Editing a minibinder against a FaeA/PapI family regulator

The target was a FaeA/PapI family transcriptional regulator from Enterobacter.

Target sequence: MKNDEEQALLVVLQSLASQTLRDSWVSTREVADAMDWSIYQARRHLLTLRSAGLILSRQKGKGRHNALEWRVVA

Starting binder sequence: SLSPAERARLLEEELAIGREFVAEVERLRREGRHVDVGPLSRRYRRPFPESRRHRSLGRVARRNFRRLERELREEIAAQ

Structure prediction before any mutation:
Amino acid sequence: MKNDEEQALLVVLQSLASQTLRDSWVSTREVADAMDWSIYQARRHLLTLRSAGLILSRQKGKGRHNALEWRVVA
Amino acid sequence: SLSPAERARLLEEELAIGREFVAEVERLRREGRHVDVGPLSRRYRRPFPESRRHRSLGRVARRNFRRLERELREEIAAQ
Repeated sequence: MKNDEEQALLVVLQSLASQTLRDSWVSTREVADAMDWSIYQARRHLLTLRSAGLILSRQKGKGRHNALEWRVVA
Repeated sequence: SLSPAERARLLEEELAIGREFVAEVERLRREGRHVDVGPLSRRYRRPFPESRRHRSLGRVARRNFRRLERELREEIAAQ
């Protein structure tokens, strides 16, 4: 289950990245919507992939709440 | 109720429409034809009822499609 979820998340991130002509960063909310997860669940899985070196994060520098964005390394 | 793998597949099917839209814009531009991005995108964004199985997936796909529209307009305007 956990490995299946994280593998599917990686596929989703790769798919979303392939849709842009420019910057392929994806928000945590977009991930949560795509996977039908709570924001907490999405963040947990994204942090796991980040700690494994498979994705990068950056802080979106707007708004009162710092929102992380994500993209695949390769 | 959908598994993570099934969600990934359905999302990819929705996103493929966006790739078709981009490919068509690029084809028209290579032929030297004027591209009106707005009207063209509406033809691709029109619902494909069988591909909209879940509202959250639909929201993601629509957001992504609007981003493609914006990026294409910017590319065209830069020429």

All structures and binding changes described here were computed predictions, not measurements.

Round 1 tried E71W, and the predicted call was worse. On the binder's helix 4, the glutamate had hydrogen-bonded to target T20 and the L21 backbone while resting against L21 and R22. Tryptophan kept only the L21 packing, and binder E74 lost its salt bridge to target R22. This target loop apparently preferred a polar partner to a large ring.

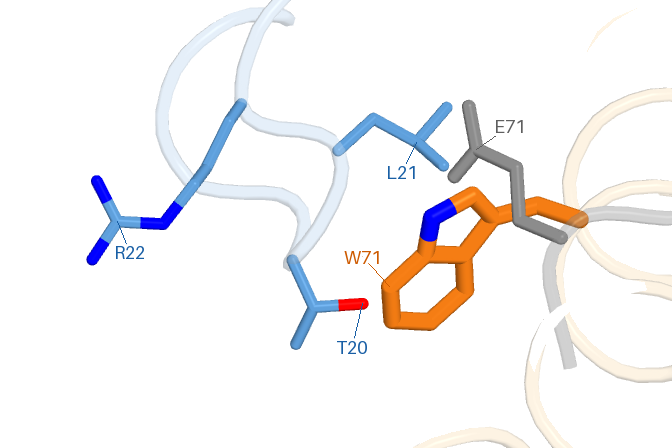
E71W beside target T20, L21 and R22, with the old side chain gray, the new one orange and target residues blue. The close-ups each come from a single predicted structure, whose polar contacts are dashed; the description keeps to bonds found in a majority of the models.

Binding-wise, round 2's N64D variant was predicted to be about unchanged. On helix 4, aspartate kept the asparagine's packing against target Q19 and added a hydrogen bond to it. However, binder R67 lost its salt bridge to target E30, and binder E71 its bond to the target L21 backbone, so gains and losses may have cancelled. N64 stayed.

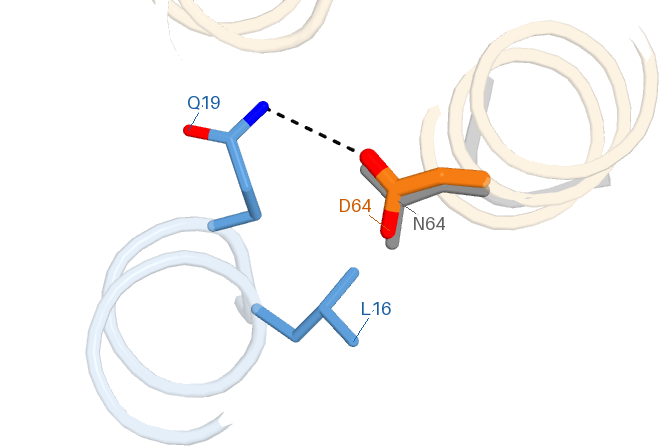
N64D with target L16 and Q19.

Edited by S56H, R63H and E74Y in round 3, the binder was expected to bind far less strongly. These helix 4 positions had supplied, respectively, a hydrogen bond to the target D33 backbone and salt bridges to target D33 and R22. The variant could not be placed reliably on the target. Removing complementary charges was a plausible cause, though no single edit could be blamed.

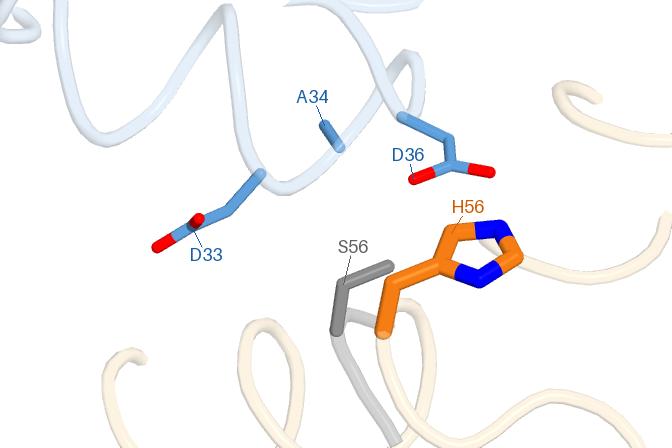
S56H with target D33, A34 and D36.

Round 4 combined P4L, E12R and E71Q, and the computed call was worse. On helix 1, leucine kept the proline's contact with target E5 and also reached target A8, but arginine lost the hydrogen bond from binder E12 to target S15. Binder Q71 bonded to target S24 in place of T20 and the L21 backbone. The added packing seemingly did not make up for the altered polar contacts.

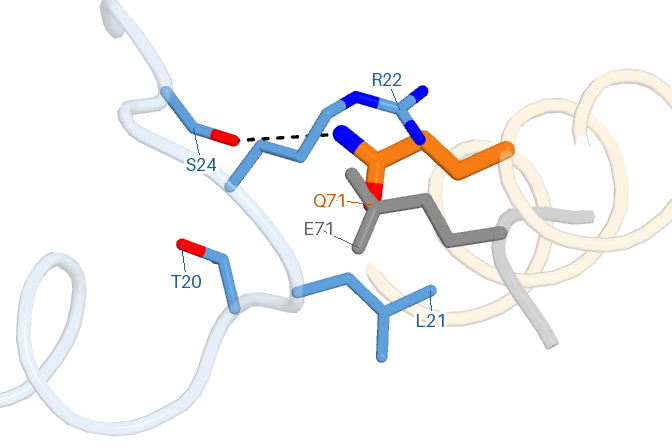
E71Q with target T20, L21, R22 and S24.

In round 5, the R19N variant showed improved predicted binding. The helix 1 arginine had only grazed target S18 and Q19, whereas asparagine hydrogen-bonded to the target T20 backbone. Binder V22 also settled against target L21. The shorter side chain may have fitted this loop more closely, outweighing helix 4's lost contacts with target E30 and A34. R19N entered the working design.

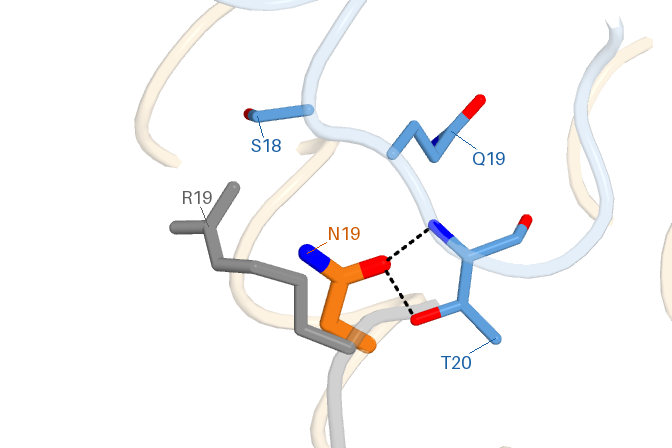
R19N with target S18, Q19 and T20.

With R7L in round 6, the binder was predicted to hold the target far less strongly. The helix 1 arginine had lain against target M35 and D36, forming a salt bridge with the latter. No dependable bound arrangement emerged for leucine, which is shorter and uncharged. The site probably needed arginine's reach, its charge or both.

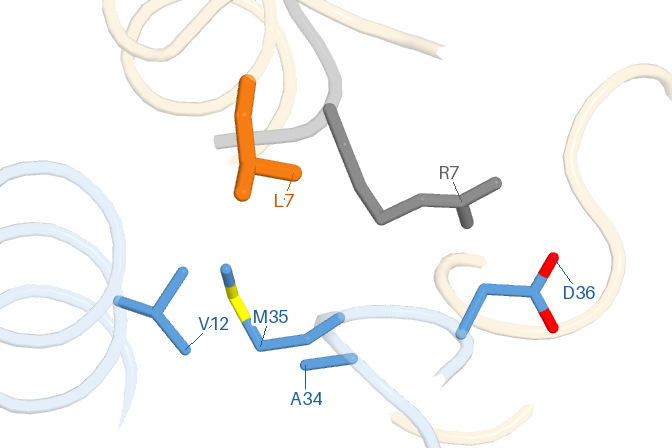
R7L with target V12, A34, M35 and D36.

For A8D, R67Y and L72I in round 7, the predicted call was far worse. Binder A8, on helix 1, had nestled against target A8 and V11. On helix 4, R67 had hydrogen-bonded to target Q19 and the L21 backbone, and binder L72 had leaned on L21. The variant's placement was too uncertain to show new contacts. A charge facing a nonpolar patch could have been costly, but so could either other edit.

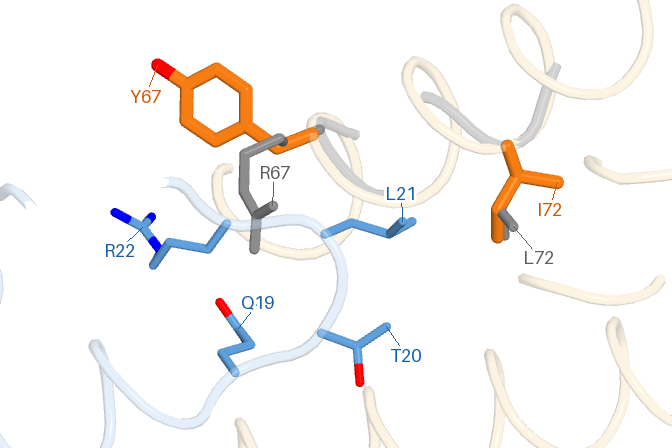
R67Y and L72I near target Q19, T20, L21 and R22, with the variant laid onto the earlier design's pose.

Binding-wise, the L15F variant of round 8 was modelled as improved. Like leucine, the helix 1 phenylalanine lay against target S15, L16 and Q19, so its broader ring may simply have covered that surface better. Binder L11 also gained packing against target A34, and binder R7 a hydrogen bond to that residue's backbone. L15F was carried forward.

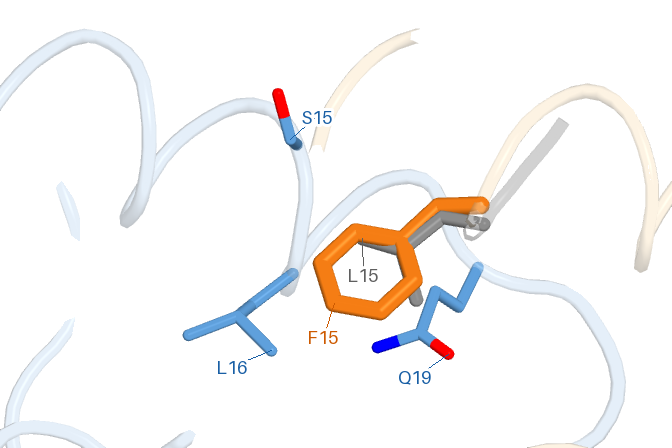
L15F with target S15, L16 and Q19.

Given A8L in round 9, the binder was expected to bind much more weakly. Alanine had touched target A8 and V11, while leucine kept only V11 and the binder shifted. Binder P4 left target E5, and binder L11 left target V12. Although new contacts formed elsewhere, the result suggested too little room for a larger side chain.

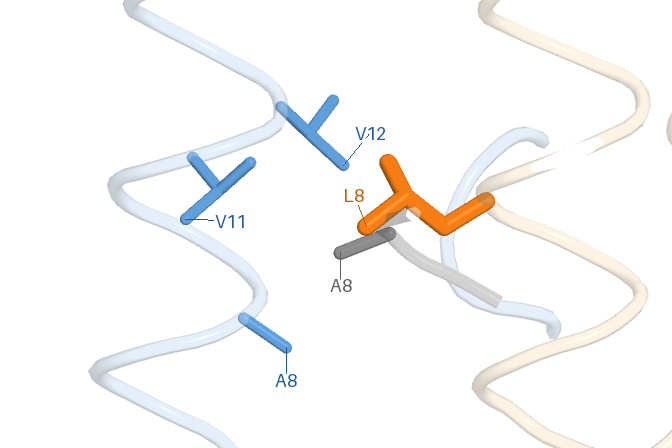
A8L with target A8, V11 and V12.

Round 10 brought E14I, N19R and R45A, and the computed call was better. Binder N19 had by now bonded to the backbone of target S18 and T20. The restored arginine instead hydrogen-bonded to target S18 and packed against S18 and Q19, while binder R7 gained a salt bridge to target D36. Binder positions 14, on helix 1, and 45, in a loop, had no stable target contact before or after, so the credit could not be assigned. All three edits joined the working design, undoing R19N.

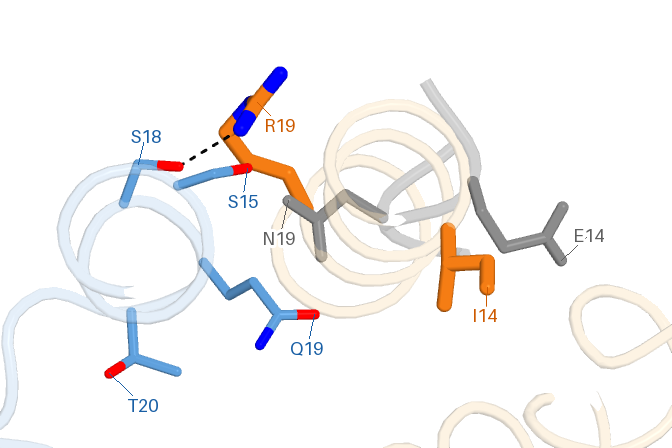
N19R and E14I with target S15, S18, Q19 and T20.

Round 11's L68F variant had impaired predicted binding. On helix 4, leucine had rested on target Q19, and phenylalanine extended to T20 and L21 as well. Some neighboring contacts appeared, but binder R19 lost its packing with target Q19, and binder V22 with target T20. The ring may have crowded a region that was already well occupied.

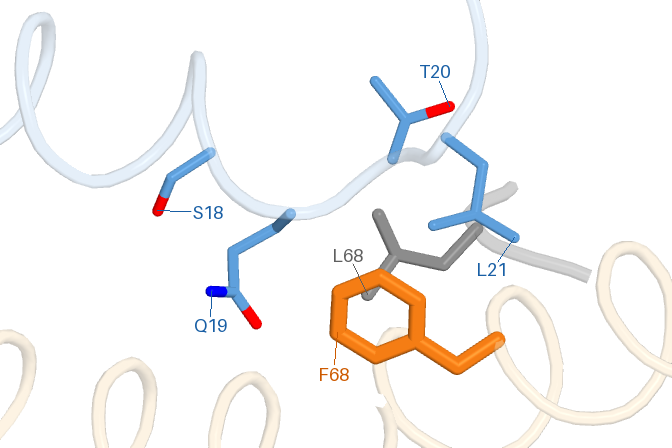
L68F with target S18, Q19, T20 and L21.

Edited by R67Q in round 12, the binder was predicted to bind about as strongly. By this stage the helix 4 arginine only brushed target L16, Q19 and S24, and glutamine merely skimmed target E30. There was probably little to lose or gain, and the edit was not kept.

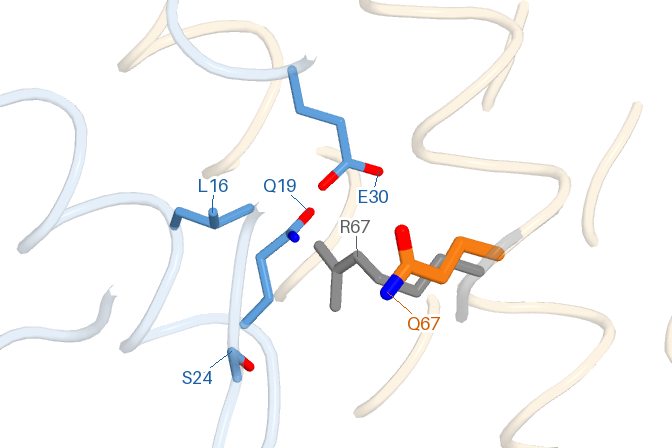
R67Q with target L16, Q19, S24 and E30.

Round 13 tested A8N, L68I and E74K, and the predicted call was far worse. Each position kept its partner: 8 touched target A8, 68 touched target Q19, and 74 stayed at the fringe of target R22. Yet the binder moved, losing packing between its P4 and target E5 and between its R7 and target M35. This echoed A8L and hinted at crowding at position 8, though the edits were not separated.

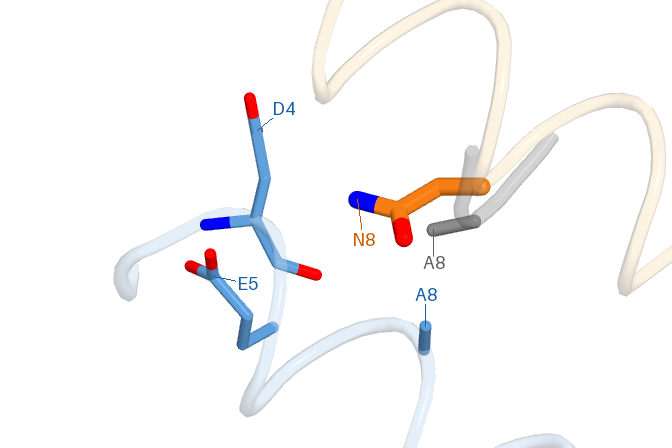
A8N near target D4, E5 and A8, with the old binder laid onto the new pose.

Binding-wise, round 14's A5S variant was computed to be essentially unchanged. At this helix 1 position, both alanine and serine scarcely reached target A8, so the added hydroxyl presumably had little to engage. The working design kept alanine.

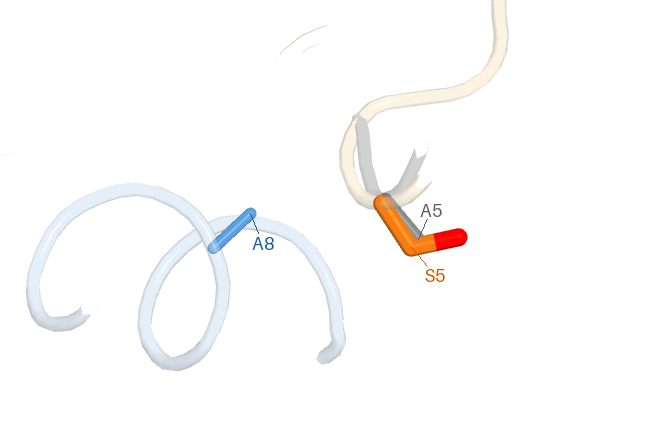
A5S with target A8.

With G18H in round 15, the binder was expected to bind less strongly. Glycine and histidine each made only glancing contact from helix 1 to target Q19, which did not explain the result. The cost may have been indirect: among other rearrangements, binder R7 traded its salt bridge to target D36 for a hydrogen bond to the target D33 backbone.

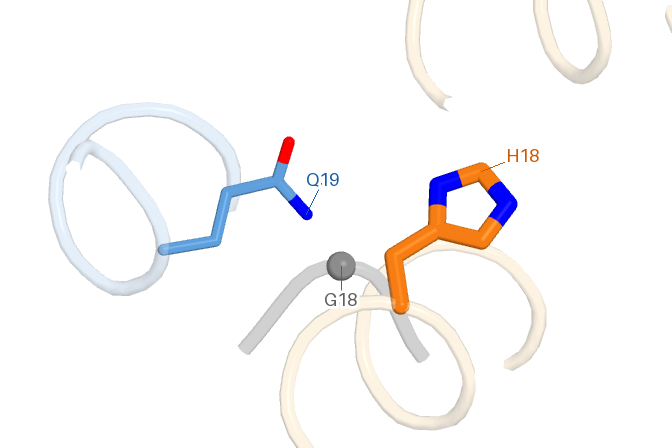
G18H with target Q19.

For F15Q in round 16, the modelled call was far worse. Glutamine formed hydrogen bonds with target S15 and, through its own backbone, with target Q19, but gave up the ring's packing against target L16. The salt bridge from binder R7 to target D36 also went. Polar groups must shed water to pair up, and these bonds were apparently a poor substitute for burying nonpolar surface.

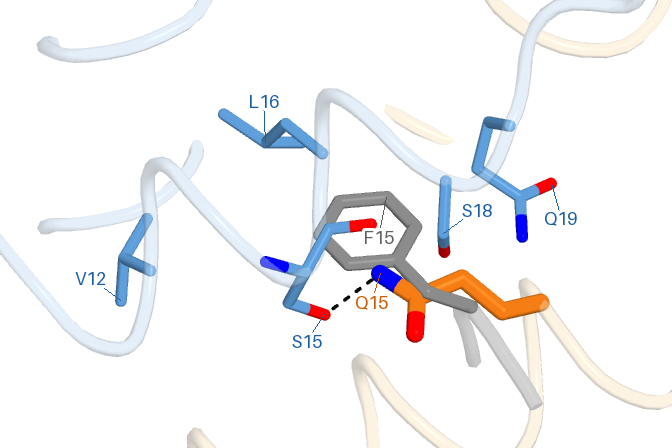
F15Q with target V12, S15, L16, S18 and Q19.

In round 17, the variant carrying F15L, V60A and E71Q had impaired predicted binding. Leucine met the same target residues as phenylalanine, with less bulk. On helix 4, alanine kept the valine's contact with target A34 but lost D33, and binder Q71 lost the glutamate's packing and backbone hydrogen bond with target R22. Reversing round 8's gain probably contributed, although all three edits could have played a part.

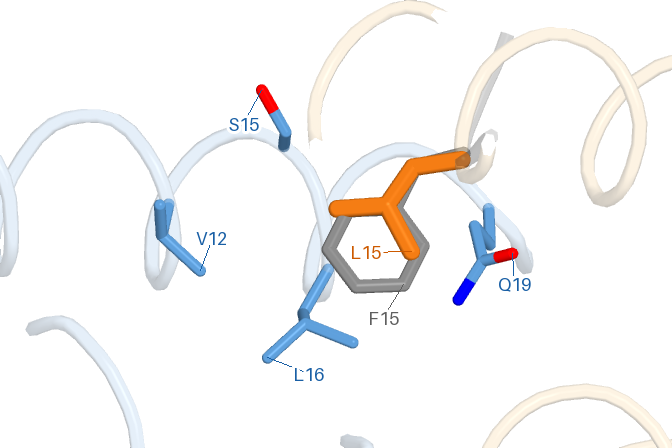
F15L with target V12, S15, L16 and Q19.

The best design overall was the working design from round 10, which differed from the start by E14I, L15F and R45A. It was predicted to bind far better than the starting binder, and its interface was modelled with confidence.

Final binder sequence: SLSPAERARLLEEIFAIGREFVAEVERLRREGRHVDVGPLSRRYARPFPESRRHRSLGRVARRNFRRLERELREEIAAQ

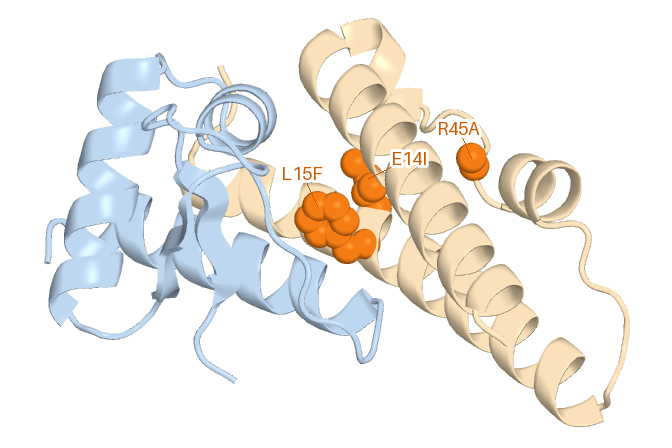
The whole final complex, with the target pale blue, the binder pale orange and the side chains that differ from the start as orange spheres.

The predictions favored a binder that gripped this target with helices 1 and 4. On helix 1, the clearest preferences were a large hydrophobic ring at position 15 over target S15, L16 and Q19, an arginine at 7 beside target D36, and a small alanine at 8 facing target A8. Binder L11 added nonpolar packing against target V12 and A34. Position 19 suited a hydrogen-bonding side chain near target S18 to T20, with asparagine and arginine each appearing in a predicted improvement.

On helix 4, the favored design set V60 against target D33 and A34, a positive R63 against target D33, N64 and L68 against target Q19, and E71 against target R22, although the evidence for 60 and 63 came only from combined edits. Positions 5, 64 and 67 tolerated the single edits tried. The predictions argued against extra bulk at 8 or 18, aromatic rings at 68 or 71, removing the arginine at 7, and trading the hydrophobic contact at 15 for hydrogen bonds.